The target was a bacterial repeat domain-containing protein from Albitalea terrae.

Target sequence: MAASCGGGGSDAGSPPFGTAGSGGLSPTKPTTPTSGTQALTVTVIGSGSVISSPAGVNCTSVCTTSFSRGTLVQLTATPGTGVTFSGWTGDCTGQSCSVSMTTDHKVVATFQ

Starting binder, a nanobody numbered sequentially along its chain: EVQLVESGGGLVQAGGSLRLSCVASGIFSGFYFAAWYRQPPGNERDWVATIRGERLKYADSVKGRFTVSRDNAKNTLYLQMNSLEPEDTATYYCWDVVRMIWGQGTLVTVSS

Computed backbone of the complex, before any changes:
């Protein structure tokens, strides 16, 4: 690639719209999801951690992560020392949790 | 719309006590599964204590010093904090797990 920036106006002629950086949404959060992503909020009660597949969640407290719309996210709960996993609540129940990111989801992992 | 409002925070000397309250406003059928979290300055929000039905659980750092309780006739969740240490300095949040509603927080500062 030639690095001759055509006359230094490298930002000139930015395509439309609409803020610098193109397609920036009006932010309502620090990490505003773009169109086509959904937020997964994981809250951990007690001593333990939650990880996801595909990767994106690595949570010991209160975390929110975005995934592409339609992604199937599997969550794995790992108890801390001396506690057991009591189960999922929220958009999951029981001892296992997979959510399809067709909408925002909130799940709670409880360790006791 | 239900809102949770914490109160009872303030400045206290090490060894002192505070009682935090979390009052639910609006139409609310009582706390069944609820928790206290705290966020020390510059840190993540950490789990403190949980009440679920008749079961109480506490983080190791607060066991024996903090007691969670509720009065559902008043739609109020309490955190009694005794033998306070500077490390307990944080903004304290109540959380209704069933409805996934957070309070706004109340600041506790423990001076040495």
């Amino acid at each position: 690639m030639a690095a001759s920036c055509g006359g230094g106006g490298s930002d000139a002629g930015s395509p439309p719209f609409g803020t610098a950086g193109s397609g920036g949404l009006s932010p309502t959060k620090p990490t505003t999801p773009t169109s086509g992503t959904q937020a997964l909020t994981v809250t951990v009660i007690g001593s333990g951690s939650v990880i996801s597949s595909p990767a994106g969640v690595n949570c010991t407290s209160v975390c929110t992560t975005s995934f592409s719309r339609g992604t199937l996210v599997q969550l794995t709960a790992t108890p801390g020392t001396g506690v057991t996993f009591s189960g999922w609540t929220g958009d999951c129940t029981g001892q296992s949790c997979s959510v399809s990111m067709t909408t925002d989801h909130k799940v709670v992992a409880t360790f006791q | 719309e239900v809102q949770l409002v914490e109160s009872g925070g303030g400045l206290v000397q090490a060894g002192g006590s505070l009682r935090l309250s979390c009052v639910a406003s609006g139409i609310f059928s009582g706390f069944y599964f609820a928790a206290w979290y705290r966020q020390p300055p510059g840190n993540e929000r950490d789990w403190v204590a949980t009440i679920r039905g008749e079961r109480l659980k506490y983080a190791d750092s607060v066991k024996g010093r903090f007691t969670v309780s509720r009065d559902n006739a008043k739609n109020t969740l309490y955190l009694q904090m005794n033998s306070l240490e500077p490390e307990d300095t944080a903004t304290y949040y109540c959380w209704d797990v069933v409805r996934m509603i957070w309070g706004q927080g109340t600041l506790v500062t423990v001076s040495s």

All structures and binding outcomes described here were computed predictions, and none was measured.

The first design carried W95Y in the binder's CDR3, where Trp95 had rested against target Thr43, Ile45 and Val108. Against the starting binder, the predicted advantage lay strongly with the variant, which became the working design. Tyr95 packed only against Thr43, while binder Phe33 gained contact with target Thr110. The smaller ring may have let the binder settle better onto the target's strands.

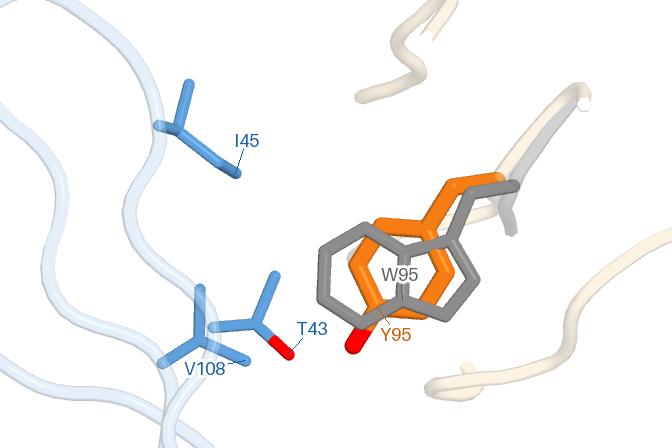
W95Y beside target Thr43, Ile45 and Val108, with the old side chain gray, the new one orange and target residues blue. The close-ups each come from a single predicted structure, whose polar contacts are dashed; a bond that most other predictions lack is treated as absent in the text.

T50H in CDR2 was combined with V97A in CDR3. Both original residues had contacted target Ile45, and Val97 also met Val108. The pair was predicted to stabilize the complex and was carried forward. His50 stayed against Ile45, Ala97 only grazed it, and binder Tyr95 now reached it too. Packing around Ile45 may have improved, although neither mutation could be credited separately.

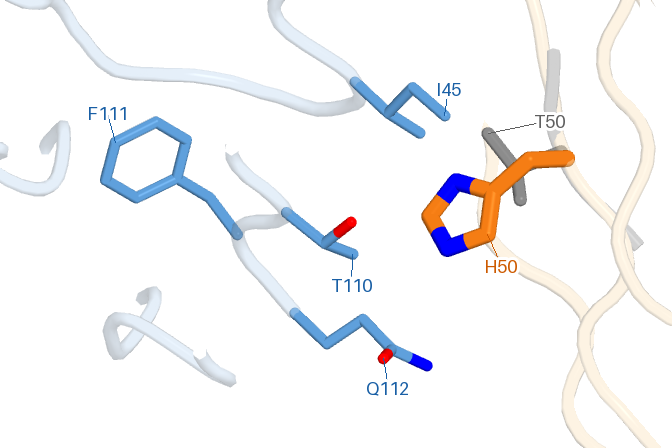
T50H with target Ile45, Thr110, Phe111 and Gln112.

R55N replaced a CDR2 arginine that by then only brushed target Gln112. The model left the interface about as strong as before, and Arg55 was retained. Asn55 made the same marginal contact, suggesting that this position contributed little.

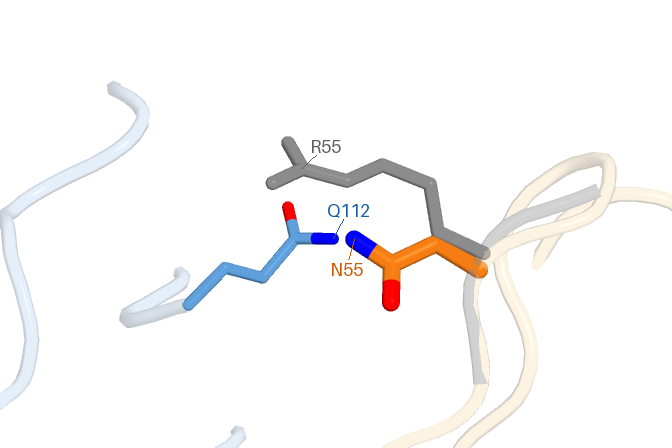
R55N near target Gln112.

M100Y altered a CDR3 methionine lying across target Gly90, Lys106 and Val108. In predicted binding, the working design held a large advantage and was kept. Tyr100 contacted Thr89, Gly90 and Val108 and hydrogen-bonded to the Gly90 backbone, but lost Lys106. A rigid ring probably followed this surface less well than flexible methionine, despite the added bond.

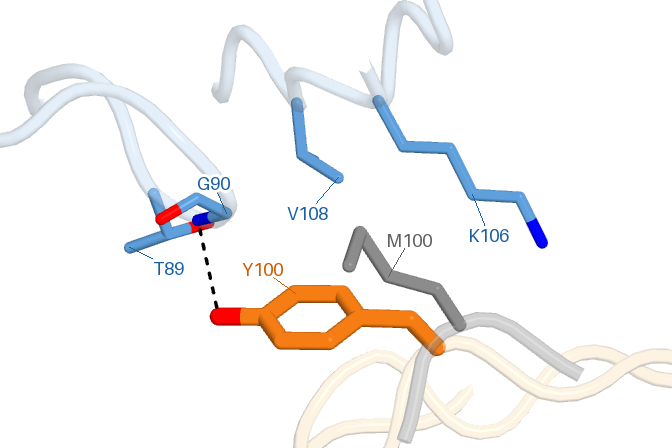
M100Y with target Thr89, Gly90, Lys106 and Val108.

Y95S removed the ring that sat against target Thr43 and Ile45. The computed outcome was a greatly destabilized complex, so Tyr95 stayed. The binder could not be placed reliably, leaving no contacts to interpret, but serine was presumably too small and polar to cover this patch.

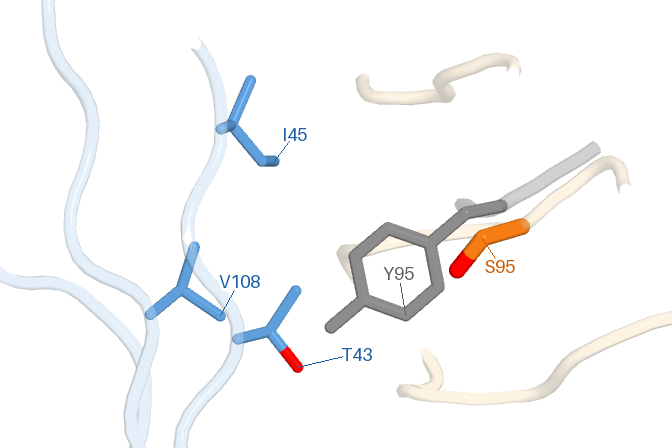
Y95S with target Thr43, Ile45 and Val108.

K57F exchanged a CDR2 lysine that lay against target Gln112. The model indicated a stronger interface, and the mutation joined the working design. Phe57 had the same partner, so the contacts alone did not explain the gain. Its flat face may have supported the glutamine better than a mobile lysine chain.

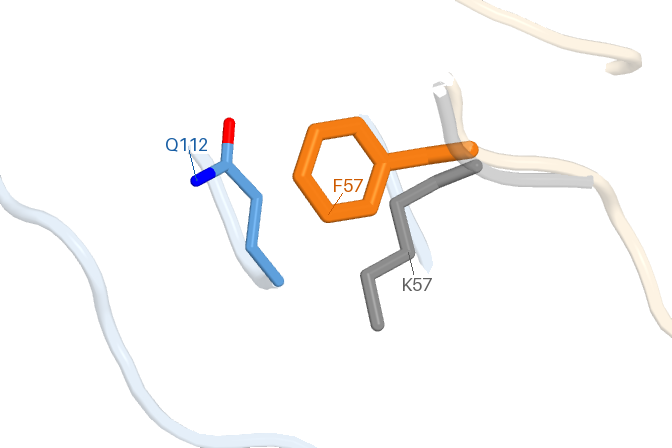
K57F beside target Gln112.

The next design paired R52Y in CDR2 with M100E. Arg52 had skimmed target Ser86, Thr89, Thr110 and Gln112, while Met100 had covered Gly90, Lys106 and Val108. Predicted binding heavily favored the working design, and both mutations were dropped. Tyr52 kept only a faint contact with Gln112, and Glu100 scarcely reached the methionine's former partners. A charge beside nonpolar Val108 was plausibly costly, even with Lys106 nearby, but R52Y may have shared responsibility.

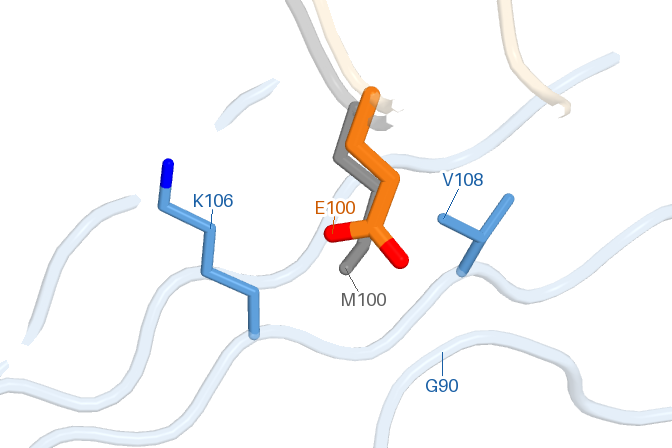
M100E with target Gly90, Lys106 and Val108.

F57L substituted an aliphatic side chain for the ring resting on target Gln112. It was predicted to destabilize the complex and was not adopted. Leu57 still packed against Gln112, which suggested that a broad aromatic face mattered beyond hydrophobicity alone.

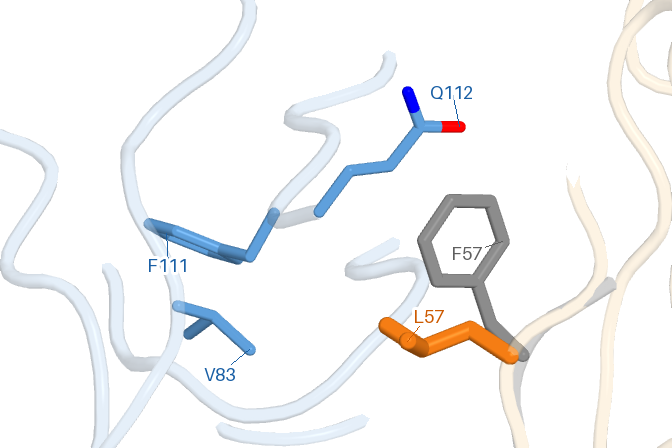
F57L with target Val83, Phe111 and Gln112, the previous binder superimposed on the new pose.

R55P placed proline where arginine lightly touched target Gln112. According to the model, the interface remained about as strong, and the working design stood. Pro55 made no persistent target contact, again implying that the arginine was dispensable.

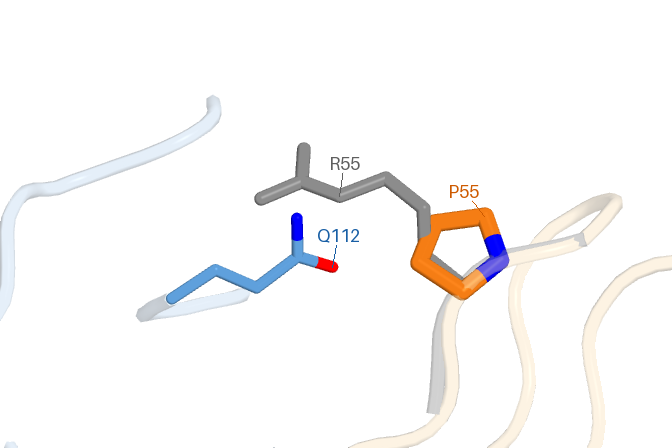
R55P near target Gln112.

A97Y enlarged a residue that had only just reached target Ile45. Compared with this variant, the working design was far ahead in predicted binding, and Ala97 remained. No dependable pose emerged. Tyrosine may have been too bulky for the space beside Ile45, though there were no contacts to confirm this.

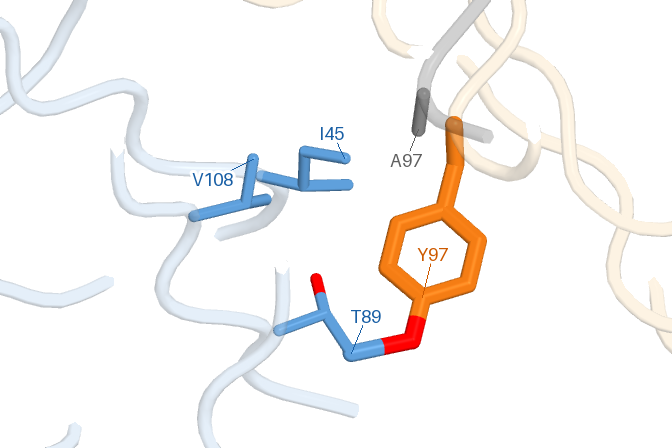
A97Y with target Ile45, Thr89 and Val108.

R55P then returned alongside Y95L. Arg55 had grazed target Gln112, and Tyr95 had packed against Thr43 and Ile45. The pair destabilized the modelled complex and was discarded. Pro55 had no lasting contact, Leu95 only brushed Thr43 and Ile45, and binder Met100 lost its packing on target Gly90 and Lys106. Since R55P alone had been neutral, the likely cause was leucine's shorter reach.

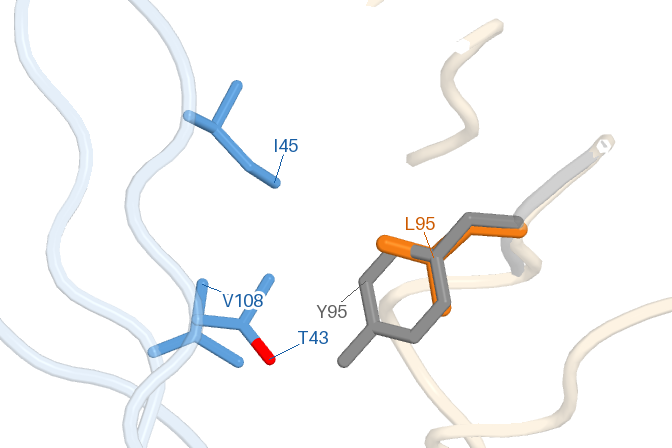
Y95L with target Thr43, Ile45 and Val108.

Y95D introduced an acid in place of the ring contacting target Thr43 and Ile45. The model reported a much weaker interface, and the mutation was rejected. As with serine, the binding pose was uncertain. Aspartate probably both left a gap and brought a charge to a largely nonpolar surface.

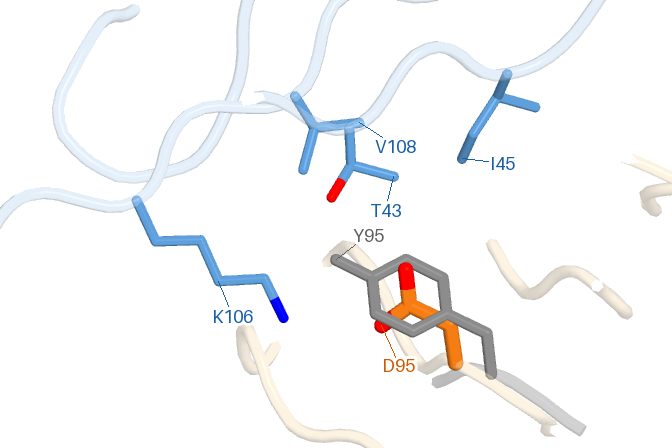
Y95D with target Thr43, Ile45, Lys106 and Val108.

F33Y in CDR1 was tested with F57I. Phe33 had lain against target Ile45 and Thr110, and Phe57 against Gln112. The predicted advantage went to the working design, which kept both phenylalanines. Tyr33 preserved its packing and added a hydrogen bond to Thr110, whereas Ile57 hardly met Gln112. Losing the ring at position 57 could explain the decline, as with F57L, so the effect of F33Y itself remained unresolved.

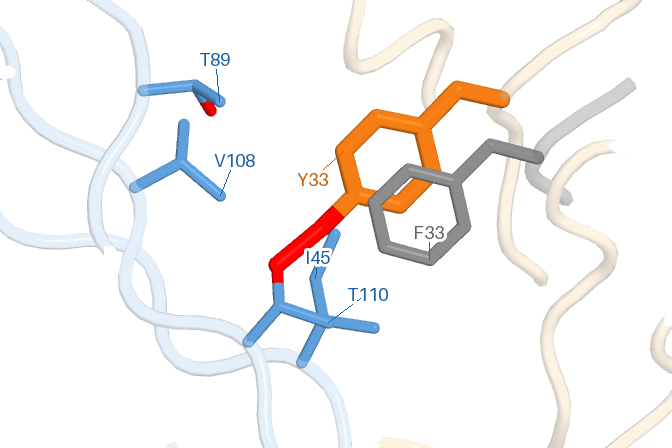
F33Y with target Ile45, Thr89, Val108 and Thr110.

F33I put a branched side chain where the ring had met target Ile45 and Thr110. The predicted result was a less stable complex, and Phe33 was retained. Ile33 made only glancing contacts with target Ile45, Thr89 and Thr110. Binder His50 traded a hydrogen bond to target Gln112 for one to the Phe111 backbone, while binder Arg52 and Tyr95 gained packing on target Ser86 and Val108, respectively. These adjustments apparently did not offset the looser fit at position 33.

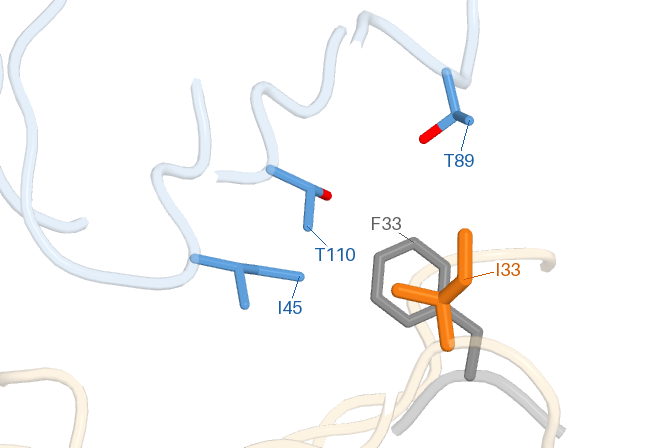
F33I with target Ile45, Thr89 and Thr110.

H50L replaced a histidine that packed against target Ile45 and hydrogen-bonded to Gln112. The model found the interface essentially as strong, and His50 stayed. Leu50 packed against both residues. Binder Arg52 gained a hydrogen bond to Gln112 and binder Phe33 reached target Thr89, while binder Tyr95 lost Ile45. The gains and losses seemed to balance, suggesting that the histidine's hydrogen bond was replaceable.

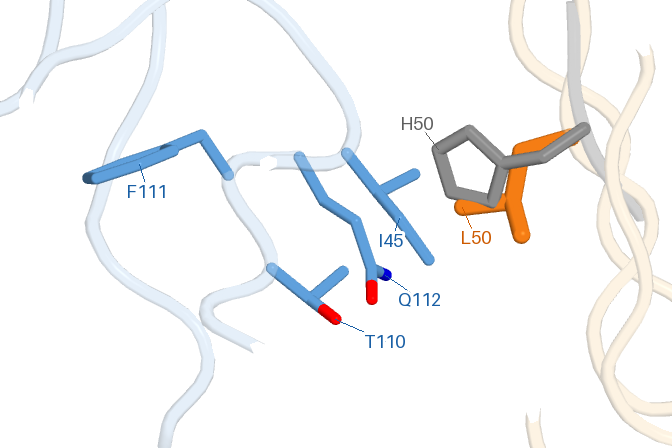
H50L with target Ile45, Thr110, Phe111 and Gln112.

Y95R brought a long, basic side chain to the position facing target Thr43 and Ile45. The working design led by a wide margin in predicted binding and went unchanged. Arg95 kept Thr43 but not Ile45. Length evidently could not substitute for the ring, and partly burying a charge may have added a penalty.

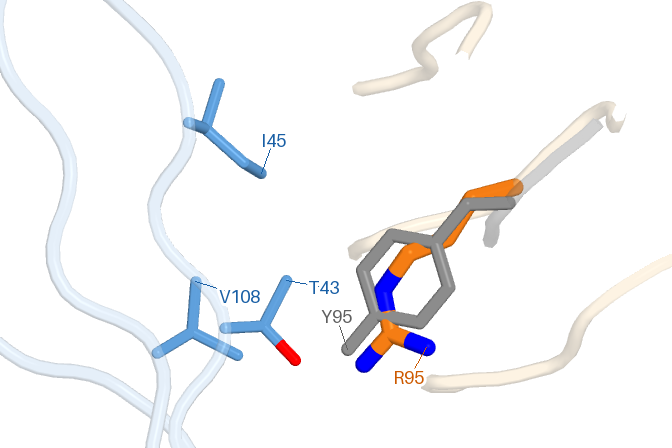
Y95R with target Thr43, Ile45 and Val108.

R55L made a hydrophobic substitution for the arginine skirting target Gln112. The computed stability of the complex was about the same, and the mutation was not carried forward. Leu55 found no consistent partner, in keeping with a position at the edge of the interface.

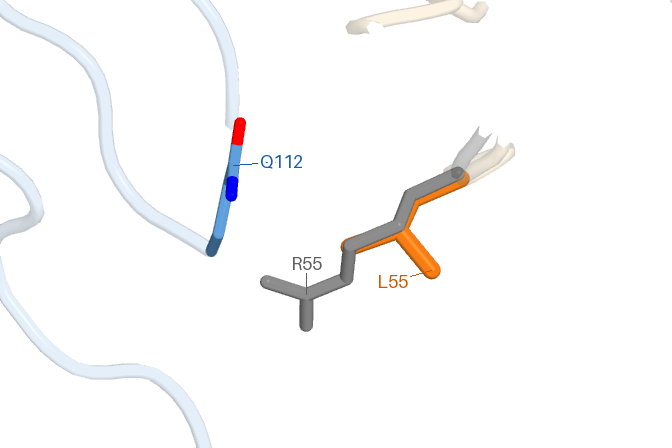
R55L near target Gln112.

F33W enlarged the ring lying on target Ile45 and Thr110. In the model it weakened the interface, and Phe33 was kept. Trp33 held both contacts and added Thr89, but the binder's pose shifted. Accommodating the indole may have disturbed the fit elsewhere.

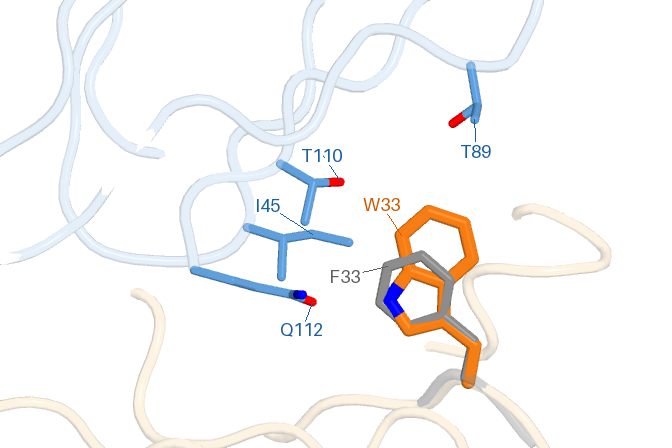
F33W with target Ile45, Thr89, Thr110 and Gln112, the previous binder superimposed on the new pose.

The best design overall carried T50H, K57F, W95Y and V97A. Its interface was modelled with confidence, and its predicted binding was far better than that of the starting nanobody.

Final sequence: EVQLVESGGGLVQAGGSLRLSCVASGIFSGFYFAAWYRQPPGNERDWVAHIRGERLFYADSVKGRFTVSRDNAKNTLYLQMNSLEPEDTATYYCYDAVRMIWGQGTLVTVSS

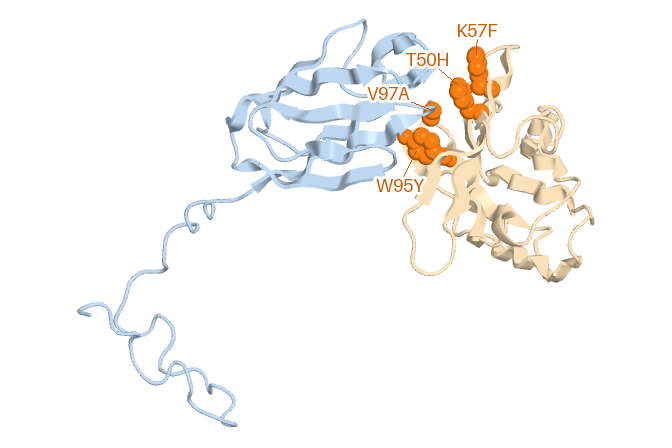
The whole final complex, with the target pale blue, the binder pale orange and side chains that differ from the start as orange spheres.

Taken together, the predictions favored uncharged, closely fitted side chains around target Ile45, which was surrounded by binder Phe33, Trp47, His50 and Tyr95. The binder's framework supplied further contacts that were never varied: Tyr37 hydrogen-bonded to the target Val44 backbone, Tyr37 and Trp102 packed against target Val62, and Arg45 made a backbone hydrogen bond with target Ser61.

On the binder, the preferred residues were tyrosine at 95 against target Thr43 and Ile45, phenylalanine at 33 against Ile45 and Thr110, phenylalanine at 57 against Gln112, and flexible methionine at 100 across Gly90, Lys106 and Val108. Position 50 accepted histidine or leucine, position 97 accommodated a small alanine, and position 55 was indifferent to the substitutions tried. The predictions disfavored small or charged residues at 95, tryptophan at 33 or 95, aliphatic replacements for the rings at 33, 57 and 95, and tyrosine at 97 or 100, with weaker evidence against an acid at 100. Extra contacts or hydrogen bonds did not by themselves improve predicted binding, and the size and shape of each side chain appeared to matter more.